# Fitting a minibinder to the QdtA cupin domain

A pocket with both greasy and polar walls, surrounded by loops rich in acidic residues, poses a mixed chemical problem. A binder has to cover nonpolar surface while offering new partners to the polar groups it takes away from water. Here the site belongs to a sugar 3,4-ketoisomerase QdtA cupin domain-containing protein from Thermodesulfobacteriota, and the binder is a helical miniprotein of 63 residues.

Target sequence: MNLRRIMITKKYADHNVLDSPYAREMREIINSNEYERAGVAIAVDMEQMDAHYHKTFDQIFFVLDGDLKFEFYDPQNGNTWTVESSLNDLVIVKEGIHHKVLRASEHNRLLVVSIPQYDPDDENPSDKI

Starting binder: WFGGNMDKPETLERFYKMVMEHLREEGASEEQLRRYEEIYNNPDLTPKEKIKAIKELRAEDRQ

Co-folded model of the target and the binder:
Amino acid sequence: MNLRRIMITKKYADHNVLDSPYAREMREIINSNEYERAGVAIAVDMEQMDAHYHKTFDQIFFVLDGDLKFEFYDPQNGNTWTVESSLNDLVIVKEGIHHKVLRASEHNRLLVVSIPQYDPDDENPSDKI
Amino acid sequence: WFGGNMDKPETLERFYKMVMEHLREEGASEEQLRRYEEIYNNPDLTPKEKIKAIKELRAEDRQ
């Protein structure tokens, strides 16, 4: 029987824990080998995150715990702005928009969804913010 | 997931600059800054090892 044809399930113990420069822990839940339409991860205790952007996918940030402050830059018009997000707040960062984490509470958890699936080769550093 | 291949020197450089900027904004002493500089300039460490050591030091400083 192949349950993956009709569903995928993941237990907490099955998360792929990755090193990250910008979080105490990065828990990859769904990756490109398992599902093609979206990537899903949780960042635990984000600190500052250097600015970057993606050319081929959007990212959803949903705050599971704590508070984060983001900065954004739109290359189409040159505007920058900030957003403060707390428990149950959502931000969707569209492809091409530069994003940075300016600061975060000591403890935080951020759900990150990439649509379409996360591409590790599509990481582009930004010098704009 | 967030723009960081920890094996690349450019990831370390960007991470280090970000950390030092924030430390200065937070009012870190020159002695505190020098502890981070010592790790960054250590020729015996790889970029990944430097990032991990700096993260550990920063966690210590925040307790």

All structures and outcomes here are computed by a model, not measured in an assay.

At the start, the binder's N-terminal loop sets Trp1 and Phe2 against the target's strands, where both meet Met26 and Val112. The binder's first helix brings Phe15 and Met18 to target Tyr22, and its third helix forms salt bridges with target Asp19 and Glu47. Each mutant is built on the running best, initially this design, and compared with it.

## F15Y

Swap in F15Y and the design ends up a stronger predicted binder. Like the phenylalanine before it, binder Tyr15 rests against target Pro21 and Tyr22. Elsewhere, binder Phe2 gains contact with target Tyr22, and binder His22 loses its hydrogen bond to target Gln48. The hydroxyl may suit a partly polar setting, but it has no evident partner to explain the gain. F15Y is carried forward.

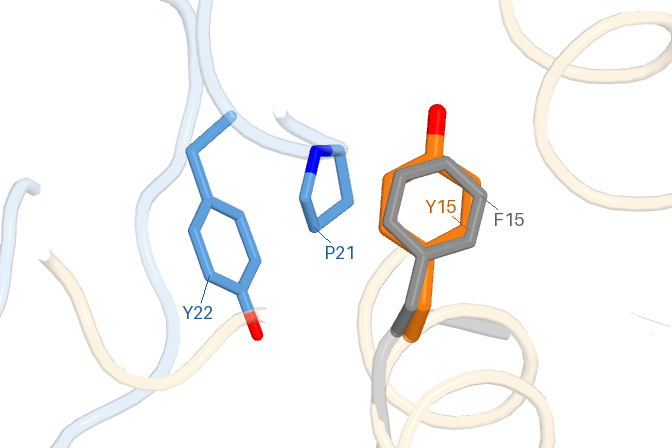
F15Y beside target Pro21 and Tyr22, with the old side chain in gray, the new one in orange and target residues in blue. In every panel, a dashed line is a polar contact in that particular model; the description keeps to bonds found in a majority of the models.

## R14I/E25I/E38A

If you make R14I/E25I/E38A, predicted binding goes up. The pose shifts as binder position 14 trades salt bridges with target Asp50 and Asp127 for contact with Glu123. Binder Glu25 has no lasting partner, whereas Ile25 lies along target Asp127, Lys128 and Ile129, a stretch that offers nonpolar carbon despite its charges. Binder position 38 stays off the interface. This mutant alone cannot divide the credit, and all three mutations join the running best.

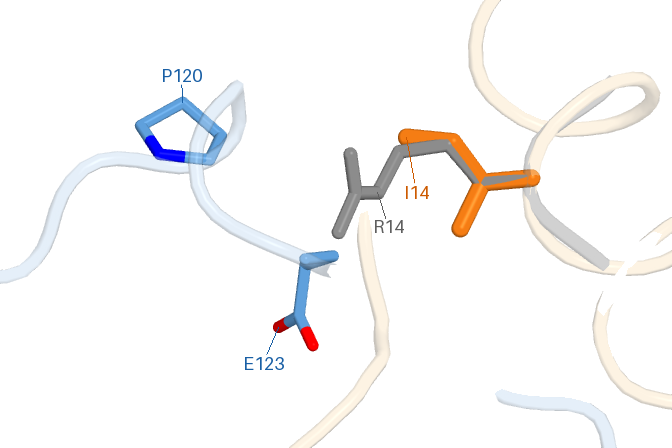
R14I near target Pro120 and Glu123, with the old binder laid onto the new pose.

## G3R

Under the G3R variant, interaction with the target is predicted to be favoured. Binder Gly3 only grazes target Asp19 and Ser20. Arg3 reaches target Leu18, Ala41 and Tyr118, forms a salt bridge with Glu28 and hydrogen-bonds through its backbone to Glu123. Arginine plausibly fits because it combines a long carbon stem with a positive tip. Meanwhile, the backbone of binder Trp1 leaves target Tyr118 for His52 and His54. G3R is kept.

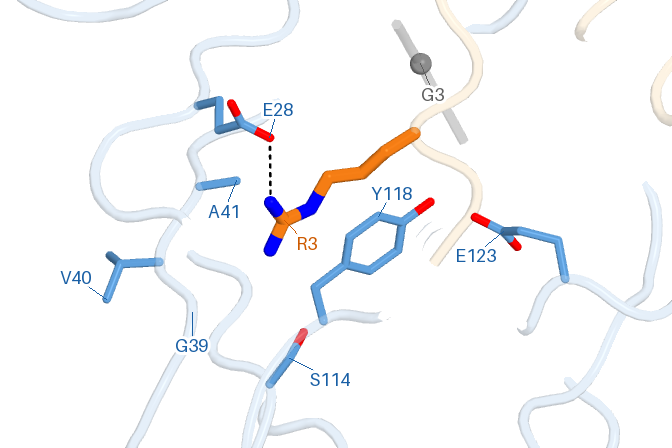
G3R among target Glu28, Ala41, Tyr118, Glu123 and their neighbours.

## M18N

With M18N, the binder's predicted affinity falls sharply. Binder Met18 nestles among target Tyr22, Asp50, His52 and Pro125, but with asparagine the model cannot place the binder reliably. A short polar amide is probably a poor substitute for a flexible nonpolar chain between these rings. Met18 stays.

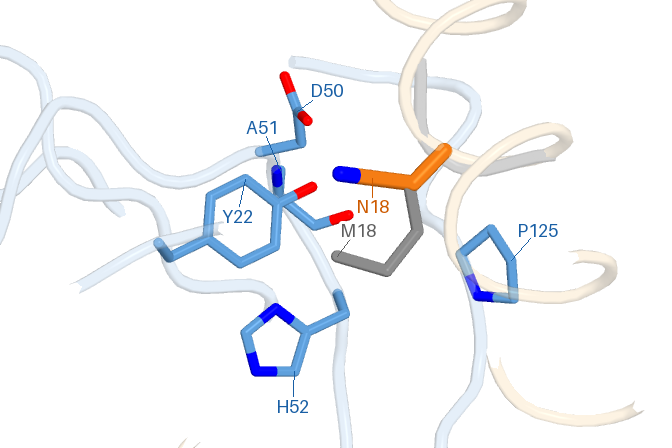
M18N laid onto the earlier pose, near target Tyr22, Asp50, His52 and Pro125.

## W1Y/R3G/I25E

Per the model, W1Y/R3G/I25E probably impairs recognition of the target severely. No trustworthy pose emerges. Together the mutations shrink the ring in the pocket, remove the salt bridge to target Glu28 and return an acid to the vicinity of target Asp127. Any of these could contribute, and the set is discarded.

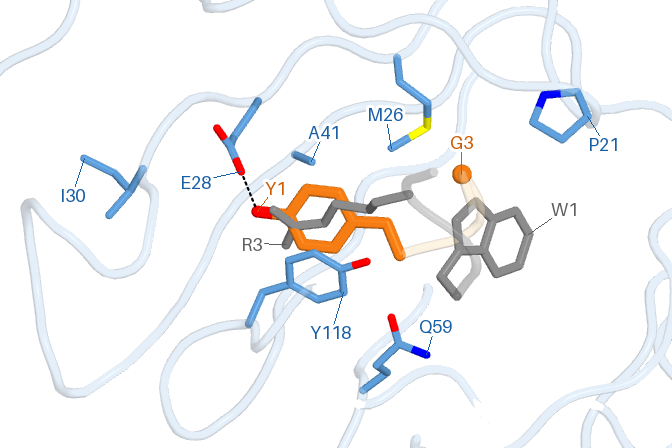
W1Y and R3G with target residues including Met26, Glu28, Gln59 and Tyr118.

## I25E

Swap in I25E alone and the binder ends up far weaker in the prediction. The contacts of binder Ile25 with target Asp127, Lys128 and Ile129 vanish, and binder Trp1 slips from target Met26 and Ala43. Glutamate likely prefers water to this patch and may be repelled by the aspartate. This reversal isolates position 25, suggesting that it contributes to the gain from R14I/E25I/E38A. Ile25 is retained.

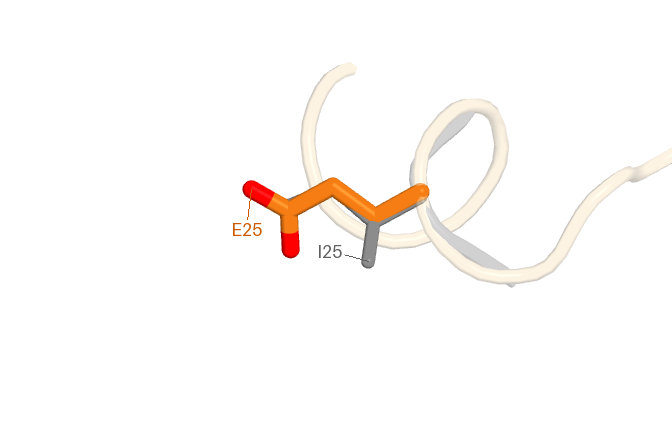
I25E with the old binder laid onto the new pose and no target residue close enough to draw.

## M18R

If you make M18R, modelled binding goes down steeply. The binder no longer finds a dependable placement. Arginine has the length that asparagine lacks, so reach alone seems insufficient. Both results suggest that the niche between target Tyr22 and Pro125 prefers a nonpolar occupant, even with Asp50 nearby. The running best keeps Met18.

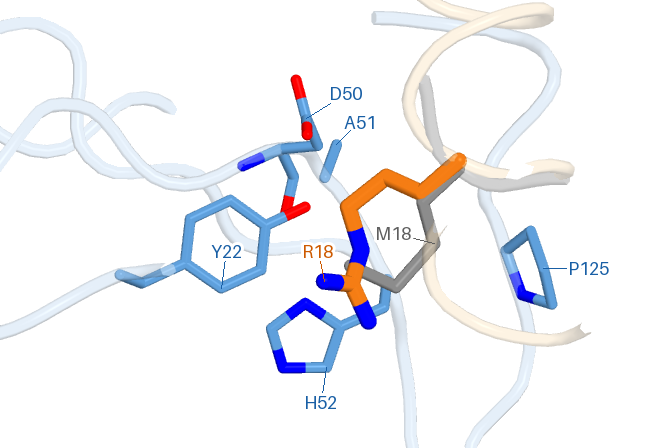
M18R laid onto the earlier pose, near target Tyr22, Asp50, His52 and Pro125.

## K17F

Under K17F, the interaction is expected to be disfavoured. Lysine and phenylalanine both lean on target Pro125, so the ring adds no new partner, and binder Asn5 loses its hydrogen bond to the backbone of target Asp19. Aromatic rings often stack well on proline, and the local contacts do not explain this loss. Lys17 remains.

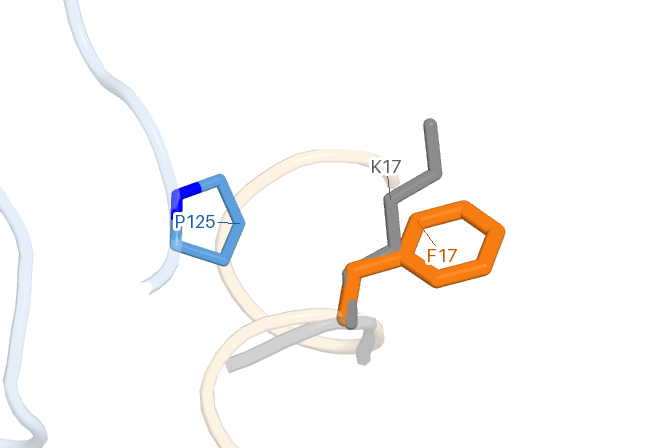
K17F beside target Pro125.

## W1Y/K17V/E21Y

When the binder is modified through W1Y/K17V/E21Y, its computed affinity holds roughly steady. Binder Tyr1 preserves the backbone hydrogen bonds in the pocket and adds a bond to target Ser20, but lacks tryptophan's contacts with target Phe61, Phe70, Val101 and Leu110. Binder Val17 still touches target Pro125, while binder Tyr21 hydrogen-bonds to the backbone of target Asp127 and Lys128. Gains at the rim may offset losses in the pocket, though the effects cannot be separated. The running best is unchanged.

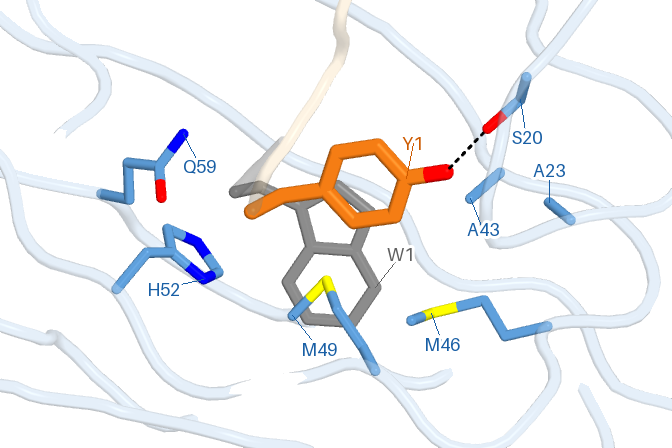
W1Y among target residues including Ser20, Met46, Met49, His52 and Gln59.

## N5L/E21F/H22R

Per the model, N5L/E21F/H22R probably does great harm to recognition. Binder Leu5 keeps contact with target Leu18 but cannot make asparagine's hydrogen bond to target Asp19. Binder Phe21 spreads along target Ser126 to Ile129, while binder Ile25 loses target Asp127. Binder Arg22 pairs with target Asp50 and bonds to Gln48, yet comes close to the positive Lys100. Added contacts need not mean a better interface, and no single mutation can be blamed. None is kept.

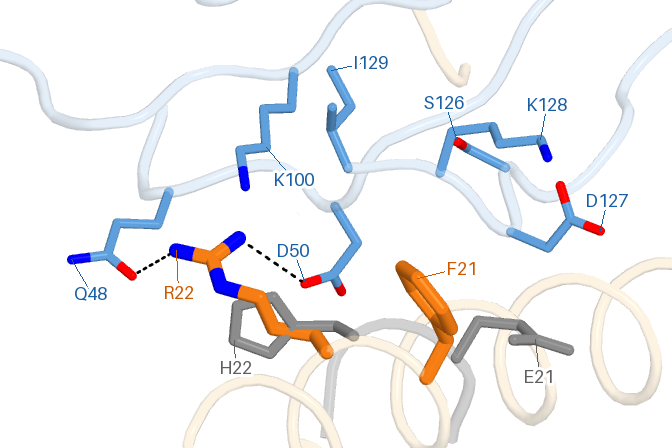
E21F and H22R near target Gln48, Asp50, Lys100 and Ser126 to Ile129.

## Y15F

Swap in Y15F and the design ends up a weaker predicted binder. The ring still meets target Pro21 and Tyr22, but hydrogen bonds rearrange in the binder's N-terminal loop, where Arg3 lets go of target Glu123 and Asn5 of target Asp19. Both directions of this exchange favor tyrosine, perhaps through an indirect effect on that loop. Tyr15 stays.

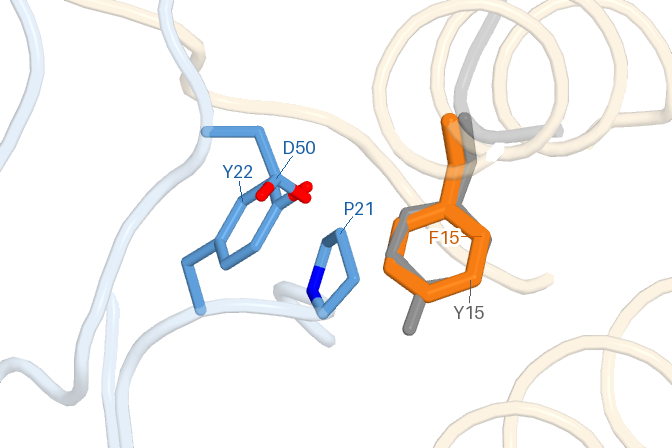
Y15F beside target Pro21, Tyr22 and Asp50.

## V19F

If you make V19F, predicted binding drops a long way. Either side chain only brushes target Asp50, yet binder Arg3 loses its salt bridge to target Glu28, and binder Lys17 and Glu21 part from target Pro125 and Ser126, respectively. The bulkier ring may disturb how the first helix sits. Val19 is retained.

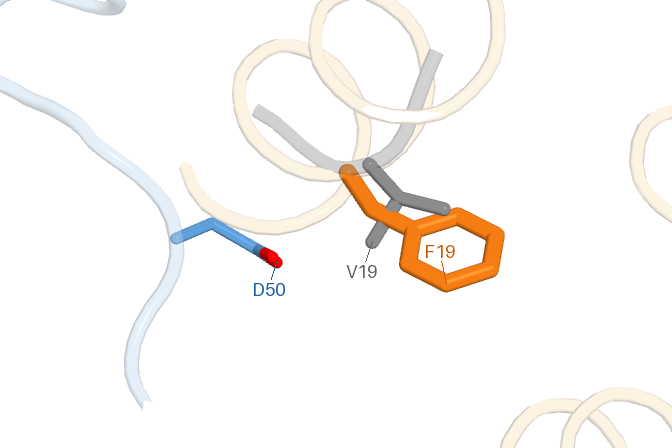
V19F near target Asp50.

## G4R/E21D/I51F

Under G4R/E21D/I51F, the modelled interaction is strongly disfavoured. The pose is too uncertain to interpret. In the running best, binder Gly4 and Ile51 skim the target around Pro21, and binder Glu21 touches target Ser126 and Asp127. Lost loop flexibility, shorter reach and added bulk are all possible causes. The set is dropped.

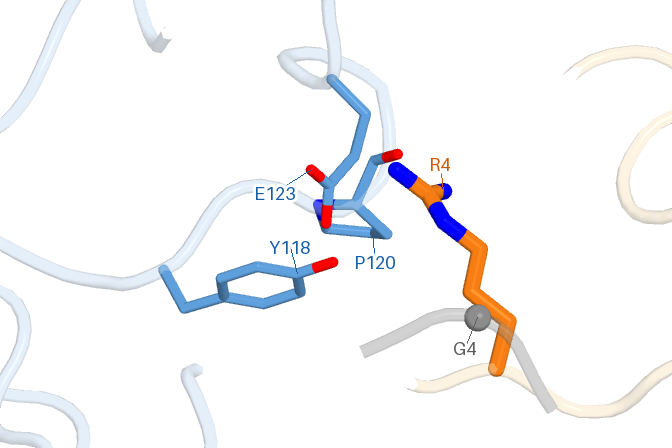
G4R laid onto the earlier pose, near target Tyr118, Pro120 and Glu123.

## I14W

Modified through I14W, the binder sees its predicted affinity fall heavily. Tryptophan presses on target Glu123 and Pro125, which binder Ile14 hardly reaches. However, binder Trp1 exchanges target Ala43 for Ala41, and binder Asn5 loses target Leu18 and Asp19. A large ring here may push the N-terminal loop out of its preferred position. Ile14 remains.

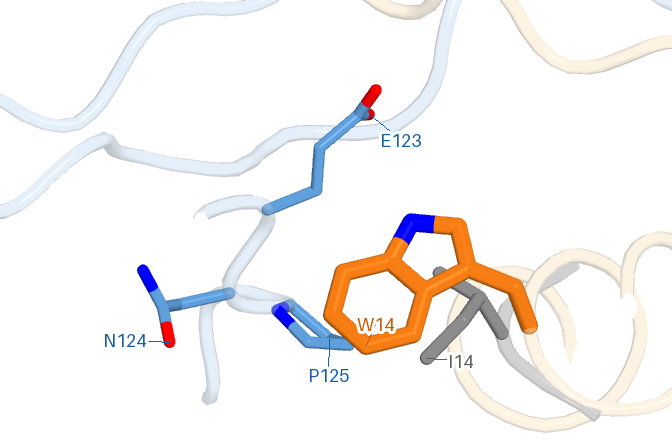
I14W beside target Glu123, Asn124 and Pro125.

## H22L

Per the model, H22L probably impairs recognition greatly. Binder His22 makes only glancing contact with target Asp50 and Lys100, yet the leucine mutant has no convincing bound arrangement. Such light contacts do not explain so large an effect, although leucine may be ill suited to these charged neighbours. His22 stays.

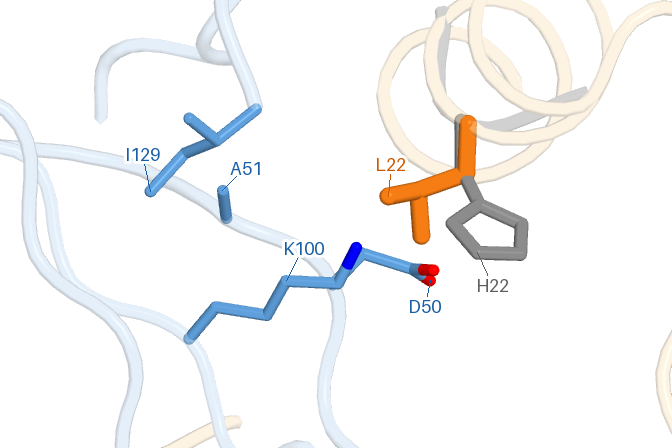
H22L laid onto the earlier pose, near target Asp50, Ala51, Lys100 and Ile129.

## R58Y

Swap in R58Y and the binder is predicted to end up weaker. Binder Arg58 forms a salt bridge with target Asp50. Tyrosine touches and hydrogen-bonds to the same aspartate, but a neutral hydroxyl apparently cannot replace the charge pair. Arg58 is retained.

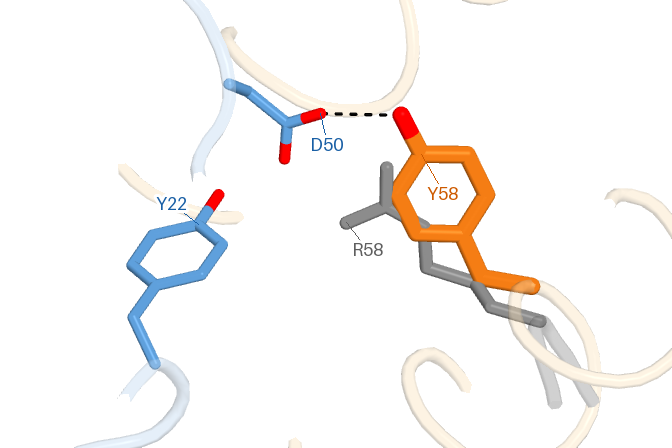
R58Y near target Tyr22 and Asp50.

## E21Y/R24F/K55I

If you make E21Y/R24F/K55I, computed binding goes down sharply. Binder Tyr21 meets target Pro125 and Asp127, while binder position 24 has no stable partner before or after. Binder Ile55 touches target Pro21 but forfeits lysine's hydrogen bond to that backbone and its salt bridge with target Glu47. Binder Trp1 also loses part of its pocket contact. The missing lysine is a plausible cause, but it is not isolated. The set is rejected.

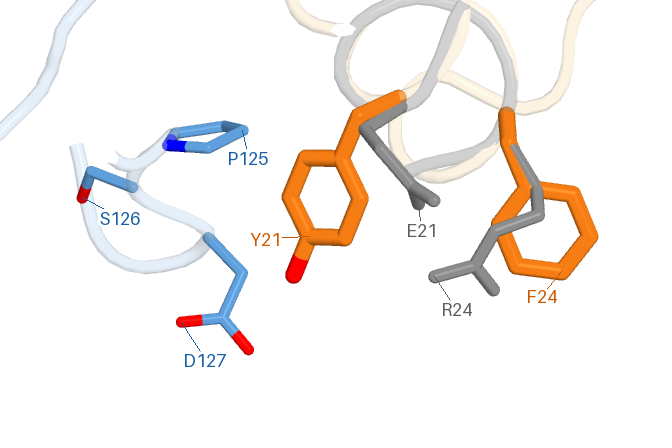
E21Y and R24F near target Pro125, Ser126 and Asp127, with the old binder laid onto the new pose.

## R58A

Under R58A, interaction with the target is predicted to be disfavoured. Alanine loses the salt bridge to target Asp50 and finds no other partner. Since large and small neutral replacements both do worse, positive charge is probably what binder position 58 contributes. Arg58 stays.

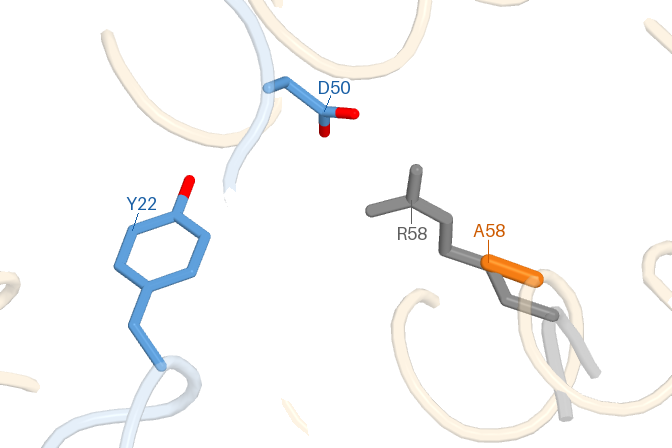
R58A near target Tyr22 and Asp50.

## The resulting design

The overall best carries G3R/R14I/F15Y/E25I/E38A. Its interface is modelled with confidence, and it is predicted to bind far better than the starting design.

Final binder: WFRGNMDKPETLEIYYKMVMEHLRIEGASEEQLRRYEAIYNNPDLTPKEKIKAIKELRAEDRQ

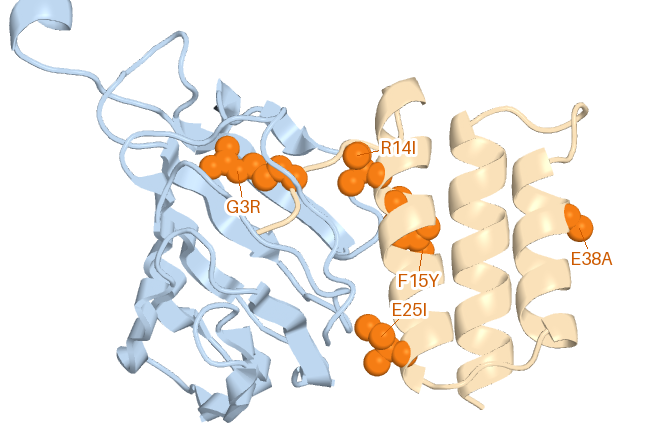
The whole final complex, with the target in pale blue, the binder in pale orange and side chains that differ from the start as orange spheres.

## What this target wants from a binder

The predictions favor a binder whose N-terminal loop serves both sides of the pocket's chemistry. An aromatic residue at position 1 covers the nonpolar wall while its backbone bonds to target His52, His54, Gln59 and His99. Tryptophan does this, and tyrosine is tolerated in one combination. Arginine at binder position 3 supplies the length and charge to reach target Glu28.

On the binder's first helix, the predictions favor tyrosine at 15 against target Pro21 and Tyr22, nonpolar methionine at 18, and isoleucine at 25 along the target's C-terminal tail. On the third helix, binder Lys48, Lys55 and Arg58 complement target Asp19, Glu47 and Asp50, though only Arg58 is tested alone.

The same predictions argue against polar or charged replacements at binder position 18, an acid at 25, leucine at 22 and loss of the charge at 58. They also disfavor bulky aromatics at 14, 17 and 19, where sparse contact with the target should not be mistaken for room to fill.